# Antibody Fv variants against a Rieske domain-containing protein

The site on this Rieske domain-containing protein from Euteleostomi poses a mixed chemical problem. It is built mostly from loops, where aromatic rings and histidines lie among charges of both signs, and an antibody Fv has to cover the rings without leaving buried polar groups unpaired. All structures and binding effects here are predicted by computation, and none is measured at the bench.

Target sequence: MDPTISVQNPEKKEDSSVCVGREDDIKKSKRMTAVVHDREVVIFYHKGEYHAMDIRCYHSGGPLHLGEIEDFDGRSCIVCPWHKYKITLATGEGLYQSINPKDPSAKPKWCSKGIKQRIHTVTVDNGNLYVTLSKEPFKCDSDYYATGDFKVIQSPS

Starting Fv: VH: QVQLQQSGPRLVRPSQTLSLTCAISGDSVSNTDVAWSWIRQSPSRGLEWLGRTYYYYKWRDDYAVSVKSRITVNPDTSRNQFTLQLNSVTPEDTALYYCARSNDRTEAEIDAFDYWGQGTLVTVSS VL: QSALTQPASVSGSPGQSITISCTGTSSDVFDDNELSWYQQHPDKAPKVLLYEVSKRPSGVSSRFSGSKSGNTASLTISGLQAEDQADYHCSSFAGRGRYVFGGGTKLTVL

Predicted structure:
């Protein structure tokens, strides 16, 4: 029998999923926070779907887990409680309001400034929630607040 | 009512460190709803935001790219003030320096630099 | 770092309307509605005039209005008065908790 010294190198641990809690719990609370491979995330349950993202807002690091979920032009967003930045749950896009100078009373248009908040994958298995961190190579502004001295996994005081 | 009172030297020699102080009354430097900035003004560059400090679970800083390697903004909770240190100054750092408060973290306030110090003209010259 | 361009000067006569532009050189600078305008009289610190593009703090006249479209923000002063003679600065969020100012515009009331 060949002793394959399978040096388990190899996946970075950030590639593996981490159990973050029970499905029944988040369906009641609608959200939870977790640390996944040393990265702080928030998980939302909204309209029957799970969404995971970096917990600190891409703009100035505000606590997204304390914000409200609202719809803007049919897109569900978490609204950061600090500066009211709107982040789409599905894609992590930052929305901004386009104001028509010729008719300021018109309904606002909500436009995307692209992906700003890193979205992570949520999977369910046997009533447990798992989060797998995104490894997408593009730069996300939320990455700035997800590492180093910015990390905080607790309620802001 | 919030007031910001600046102090510090008006003349600094090239290669030295510029140090300014901003004393706060009517608010706390530890106020978690705001941030404390330094902004300078010169005829050639207009207003230039330099950096800020604020408290969120711990003290945090953000600095303008142009000065990031030379700047430090420090809170002093015991004296209710914050300071600017700018290392290795050159004559291009000659400017009128302001401290300012911003309401970065509450929806109920003016989201802008709402209180400013009186300004301190600093000349960098040999 | 000066990512915002303003005209160096504008002028108008009492009673007229004038507009001061603030143009970003990158959509990343104008990504959101965190854009403000400041009025600065000689030898005084700047004073916030508008925030979040068009919102007026208490005590700011309705003669001051703001708008933004694409990479250009505008400050409009209607019913121009002598005390409006001042420098005007725009400011925008620039990412990672950073801010930028425009170069400033001197308004002369003729």
């Amino acid at each position: 029998m060949d002793p394959t010294i399978s040096v388990q190198n190899p996946e970075k641990k950030e590639d593996s999923s981490v159990c973050v809690g029970r499905e029944d719990d988040i369906k009641k609370s609608k959200r939870m926070t977790a640390v996944v491979h040393d990265r702080e995330v928030v998980i939302f349950y909204h309209k029957g779907e799970y969404h995971a993202m970096d917990i600190r807002c891409y703009h100035s690091g505000g606590p997204l887990h304390l914000g409200e979920i609202e719809d803007f032009d049919g897109r569900s967003c978490i609204v950061c409680p600090w500066h009211k930045y709107k982040i789409t749950l599905a894609t992590g896009e930052g929305l901004y309001q386009s104001i028509n100078p010729k008719d300021p009373s018109a309904k606002p248009k909500w436009c995307s400034k692209g992906i700003k908040q890193r979205i992570h994958t949520v999977t369910v298995d046997n009533g447990n929630l798992y989060v797998t961190l995104s490894k997408e190579p593009f730069k996300c502004d939320s990455d700035y607040y997800a590492t180093g001295d910015f990390k905080v996994i607790q309620s802001p005081s | 009512q919030v007031q910001l009172q600046q102090s510090g030297p008006r003349l600094v020699r090239p290669s030295q460190t510029l140090s300014l102080t901003c004393a706060i009354s009517g608010d706390s430097v530890s106020n978690t709803d705001v941030a404390w900035s330094w902004i300078r003004q010169s005829p050639s560059r207009g207003l230039e935001w330099l950096g800020r400090t604020y408290y969120y679970y711990k003290w945090r800083d953000d600095y303008a790219v142009s000065v990031k390697s030379r700047i430090t903004v420090n809170p002093d909770t015991s004296r209710n003030q914050f300071t600017l240190q700018l290392n290795s100054v050159t004559p291009e750092d000659t400017a009128l320096y302001y401290c300012a408060r911003s309401n970065d973290r509450t929806e109920a306030e003016i989201d802008a630099f709402d209180y400013w110090g009186q300004g301190t003209l600093v000349t960098v010259s040999s | 770092q000066s990512a915002l361009t303003q005209p160096a000067s504008v002028s108008g006569s009492p009673g007229q309307s004038i507009t001061i532009s603030c143009t970003g050189t990158s959509s990343d600078v104008f990504d959101d509605n965190e854009l403000s305008w400041y009025q600065q009289h000689p030898d005084k610190a700047p004073k916030v005039l508008l925030y979040e593009v068009s919102k007026r703090p208490s005590g700011v006249s309705s003669r001051f209005s703001g708008s933004k479209s694409g990479n250009t923000a505008s400050l409009t002063i209607s019913g121009l008065q002598a005390e409006d003679q001042a420098d005007y600065h725009c400011s925008s969020f620039a990412g990672r908790g950073r801010y930028v100012f425009g170069g400033g515009t001197k308004l002369t009331v003729l």

Binder residues carry the prefix H: (heavy chain) or L: (light chain) and are numbered sequentially along each chain. Target residues have no prefix, so H59 is a target histidine. Each mutant is made from and compared with the reference, the best design so far, which is initially the starting Fv.

Mutant 1. H:Y57L replaces a CDR-H2 tyrosine that rests against V152. Our calculations indicate that the substitution is about neutral toward complex formation, and the reference stays. Leucine keeps the V152 contact, while L:N33 loses a hydrogen bond to the Q97 backbone. An aliphatic side chain apparently covers this valine about as well as a ring does.

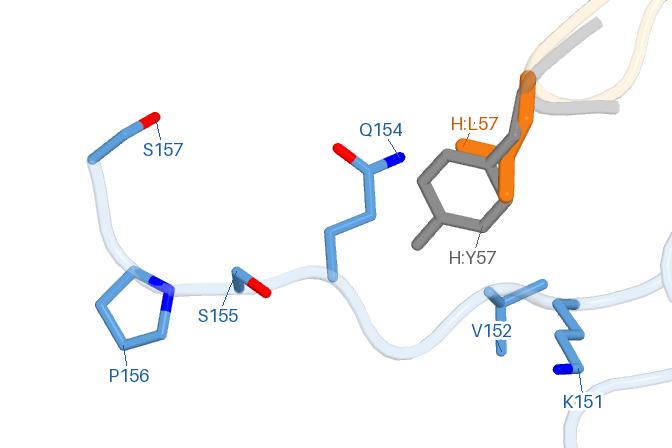
H:Y57L is shown with the old side chain in gray, the new one in orange, and target residues including K151, V152 and Q154 in blue. Each close-up shows one of several predicted models, with close polar atoms joined by dashes; some don't hold up in repeat predictions, and the text doesn't count them.

Mutant 2. L:R96G removes a CDR-L3 side chain that lies against Y144, in a target helix. The predicted binding outlook is strongly negative, so arginine is retained. The mutant cannot be placed reliably on the target. Lost packing and a more flexible loop are both plausible causes.

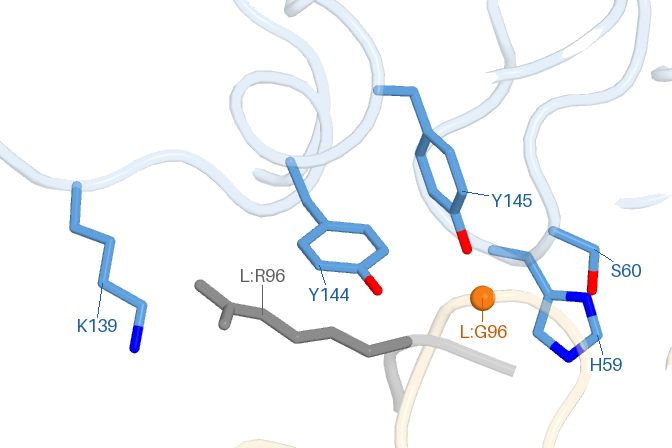
L:R96G is shown with target residues H59, S60, K139, Y144 and Y145.

Mutant 3. H:D104G alters a CDR-H3 residue whose backbone hydrogen-bonds to H83. Modelled binding shows a loss relative to the reference, and the substitution is dropped. No dependable pose is available to explain it. Glycine could in principle make the same backbone bond, so the cost may come from loosening the loop.

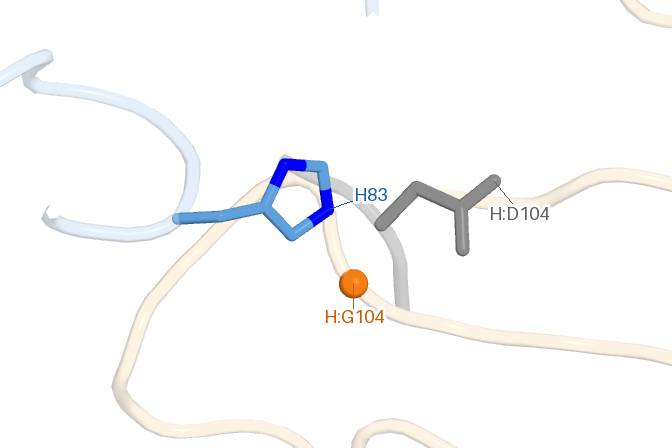
H:D104G is shown beside target residue H83.

Mutant 4. H:D104T puts a small, branched residue at the same position, where the aspartate backbone bonds to H83. The calculations indicate little effect on complex formation, and the reference is unchanged. Threonine keeps the bond and also packs against H83, while the backbones of H:N103 and H:T106 gain bonds to H83 and the W82 backbone, respectively. These additions bring no clear benefit. Backbone restraint seems to matter more here than negative charge.

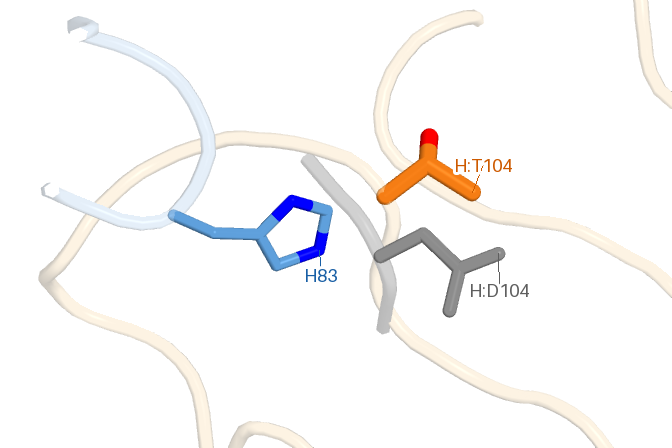
H:D104T is shown beside target residue H83.

Mutant 5. L:D32Y replaces a CDR-L1 aspartate that touches and hydrogen-bonds to Y85 and forms a salt bridge with K113. The computed binding outlook is positive, and this mutant becomes the reference. Tyrosine gives up both polar links but nestles against Y58, H59 and Y85. L:N33 and L:E34 now pack against Y85 too, and L:N33 trades its Q97 bond for a backbone bond to Y85. Covering this cluster of rings probably outweighs the lost charge pair.

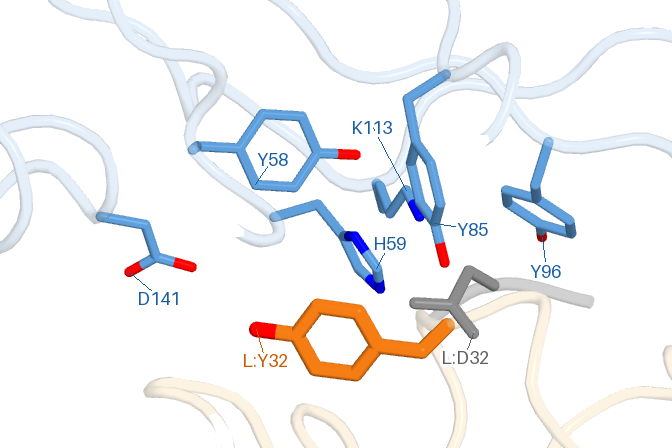
L:D32Y is shown with target residues including Y58, H59, Y85 and K113.

Mutant 6. H:E107G removes a CDR-H3 glutamate that leans on K84. Predicted binding shows a gain over the reference, and the substitution is carried forward alongside L:D32Y. The glycine backbone hydrogen-bonds to H83. Without the side chain, the loop may be freer to bring its main chain up to this histidine.

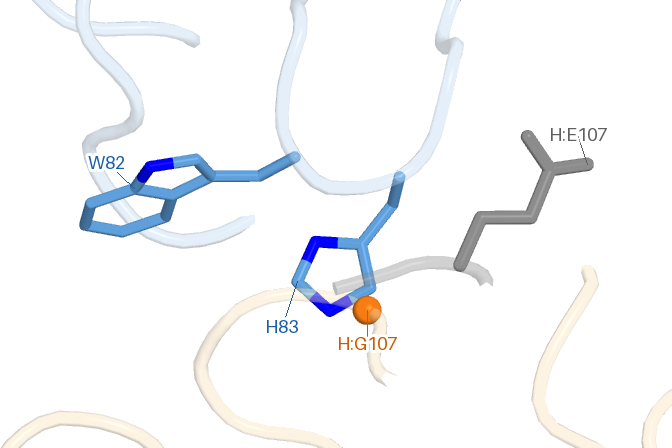
H:E107G is shown near target residues W82 and H83, with the old binder laid onto the new pose.

Mutant 7. L:F93R exchanges a CDR-L3 phenylalanine, packed against H59, for a long cationic residue. Our calculations indicate that this strongly disfavors complex formation, and the reference stands. Arginine hydrogen-bonds to S60 and the H59 backbone, and H:D62 gains a bond to Y144. However, the packing against H59 disappears, as does the bond from H:G107 to H83. The new polar contacts apparently cannot stand in for a ring.

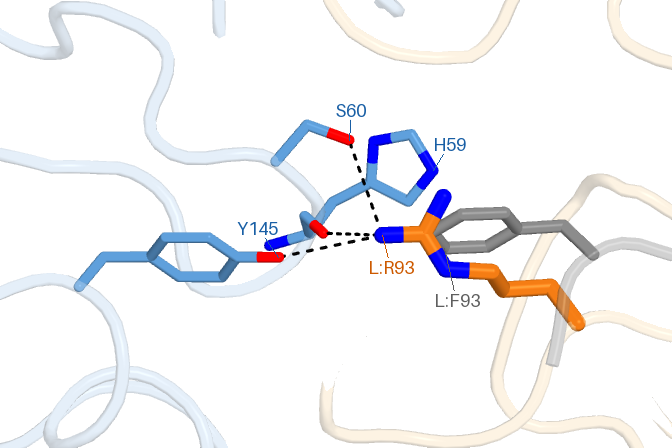
L:F93R is shown with target residues H59, S60 and Y145.

Mutant 8. L:G97E adds an acidic side chain at a CDR-L3 glycine that only grazes Y145. The predicted binding outlook is strongly negative, so glycine stays. With no trustworthy pose, the cause is uncertain. The loop may lack room for glutamate, or it may need backbone angles that glycine adopts more easily.

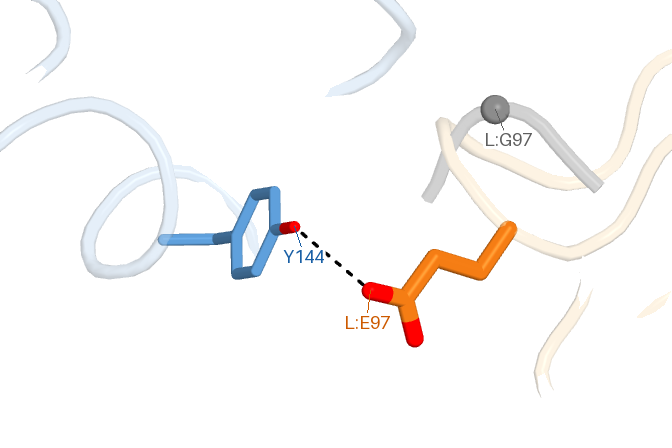
L:G97E is shown near target residue Y144.

Mutant 9. L:E34N shortens and neutralizes a CDR-L1 glutamate that packs against and hydrogen-bonds to both H59 and Y85. Modelled binding shows a large loss relative to the reference, and glutamate is kept. Asparagine makes only a backbone bond to Y85, although H:D62 gains a bond to Y144. The amide probably lacks the reach or the accepting strength to bridge the two target residues.

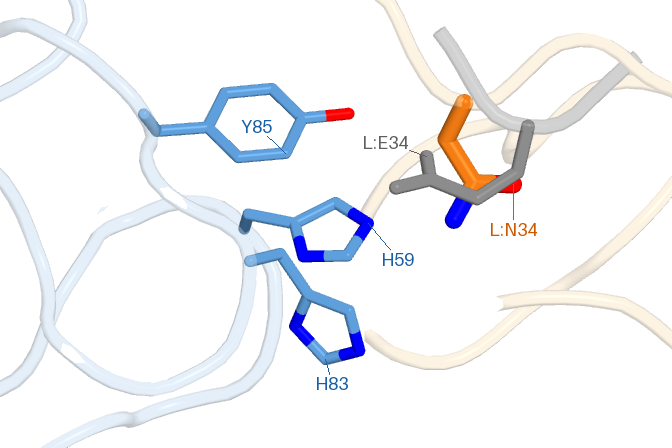
L:E34N is shown with target residues H59, H83 and Y85.

Mutant 10. H:K58R changes a CDR-H2 lysine that engages D149 through packing, a salt bridge and a hydrogen bond to its backbone. The calculations indicate a roughly neutral effect on complex formation, leaving the reference in place. Arginine bonds to the backbones of D149 and K151 but loses the packing and salt bridge. The two arrangements seem to be of similar value.

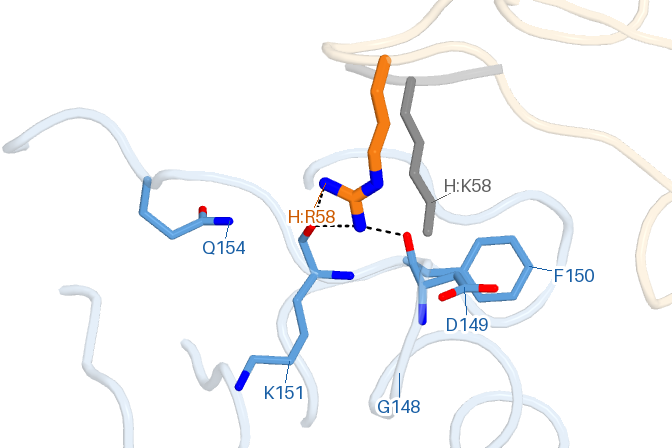
H:K58R is shown with target residues including D149, F150 and K151.

Mutant 11. L:Y32I puts a branched aliphatic residue in place of the CDR-L1 tyrosine that contacts Y58, H59 and Y85. The computed binding outlook is strongly negative, and tyrosine remains. Isoleucine finds no lasting contact, and the Fv shifts. H:Y56, H:D104 and H:T106 gain contacts, but H:G107 loses its H83 bond, and L:D31 loses its backbone bond to K113 and its salt bridge with K116. Hydrophobicity alone appears insufficient without the reach and flat face of the ring.

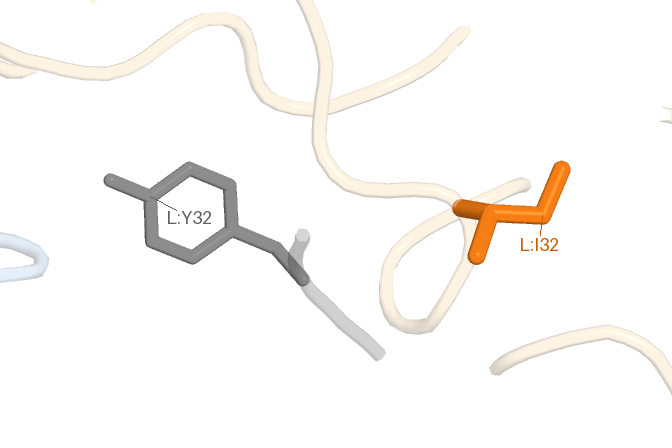
L:Y32I is shown with the old binder laid onto the new pose and no target residue near enough to draw.

Mutant 12. H:R60Y replaces a CDR-H2 arginine that lies against F150 and hydrogen-bonds to the D149 backbone. Predicted binding shows a loss relative to the reference, so the substitution is set aside. Tyrosine still contacts F150, but the D149 bond is gone, along with the bond from H:G107 to H83. Arginine probably suits this spot because it can pack and reach the target backbone at once.

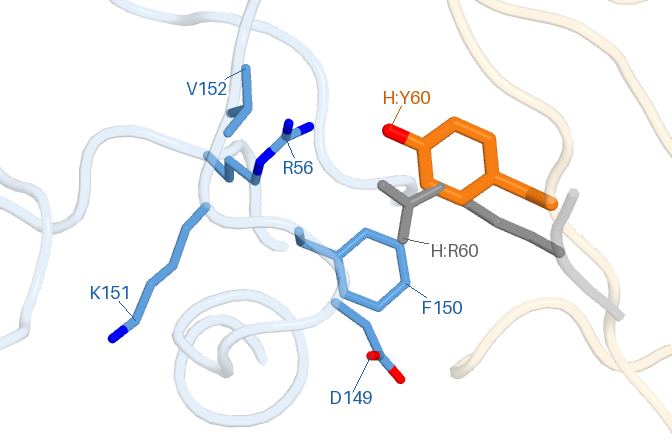
H:R60Y is shown with target residues including R56, D149 and F150.

Mutant 13. L:F93Y adds a hydroxyl to the CDR-L3 ring that rests on H59. Our calculations indicate that this favors complex formation, and the mutant becomes the reference. Tyrosine preserves the packing and adds hydrogen bonds to S60 and the H59 backbone. Arginine reaches the same partners, so the advantage likely lies in making these bonds while keeping the ring.

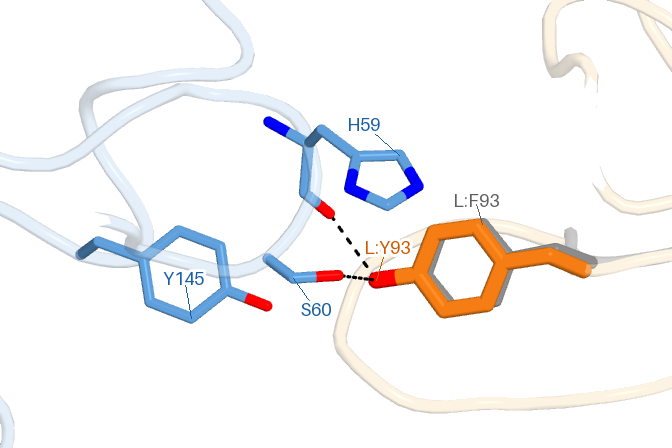
L:F93Y is shown with target residues H59, S60 and Y145.

Mutant 14. L:Y93E substitutes an acid for that tyrosine, which covers H59 and bonds to its backbone and to S60. The predicted binding outlook is strongly negative, and the reference holds. Glutamate contacts and hydrogen-bonds to H59 and H83 in a shifted pose. H:Y56, L:D31 and L:R96 gain contacts, but L:E34 loses its hold on H59 and L:N33 its bond to Y85. Besides lacking a ring, the new carboxylate may compete with L:E34 for the histidine.

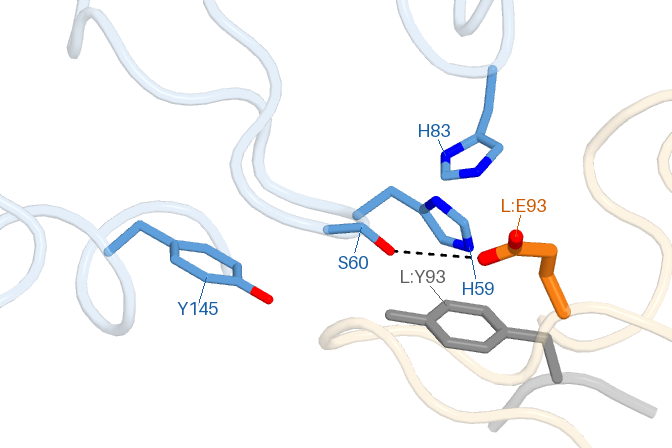
L:Y93E is shown with target residues H59, S60, H83 and Y145.

The best design in the series is L:D32Y + H:E107G + L:F93Y. It has a confidently modelled interface and is predicted to bind far better than the starting Fv.

Final Fv: VH: QVQLQQSGPRLVRPSQTLSLTCAISGDSVSNTDVAWSWIRQSPSRGLEWLGRTYYYYKWRDDYAVSVKSRITVNPDTSRNQFTLQLNSVTPEDTALYYCARSNDRTGAEIDAFDYWGQGTLVTVSS VL: QSALTQPASVSGSPGQSITISCTGTSSDVFDYNELSWYQQHPDKAPKVLLYEVSKRPSGVSSRFSGSKSGNTASLTISGLQAEDQADYHCSSYAGRGRYVFGGGTKLTVL

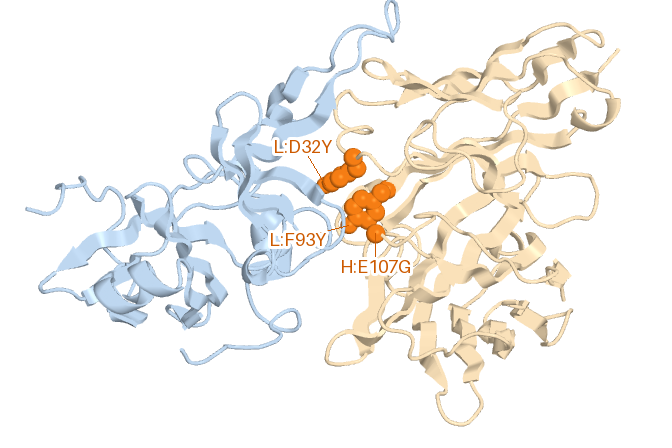
The final complex is shown with the target in pale blue, the binder in pale orange, and the substitutions L:D32Y + H:E107G + L:F93Y as orange spheres.

The predictions favor a binder that surrounds target residues H59 and Y85 with rings and well-placed polar groups. That means tyrosine at L:32 for packing, tyrosine at L:93 for packing plus hydrogen bonds, and glutamate at L:34 to bridge the pair. Near Y144 and Y145, they favor keeping arginine at L:96 and glycine at L:97.

In the heavy chain, CDR-H3 meets H83 through its backbone, with glycine favored at H:107 but aspartate or threonine at H:104. Along D149 to V152, arginine is preferred to tyrosine at H:60, while H:58 accepts lysine or arginine and H:57 tyrosine or leucine. The predictions argue against charged residues at L:93, isoleucine at L:32, asparagine at L:34, glutamate at L:97, and glycine at L:96 or H:104.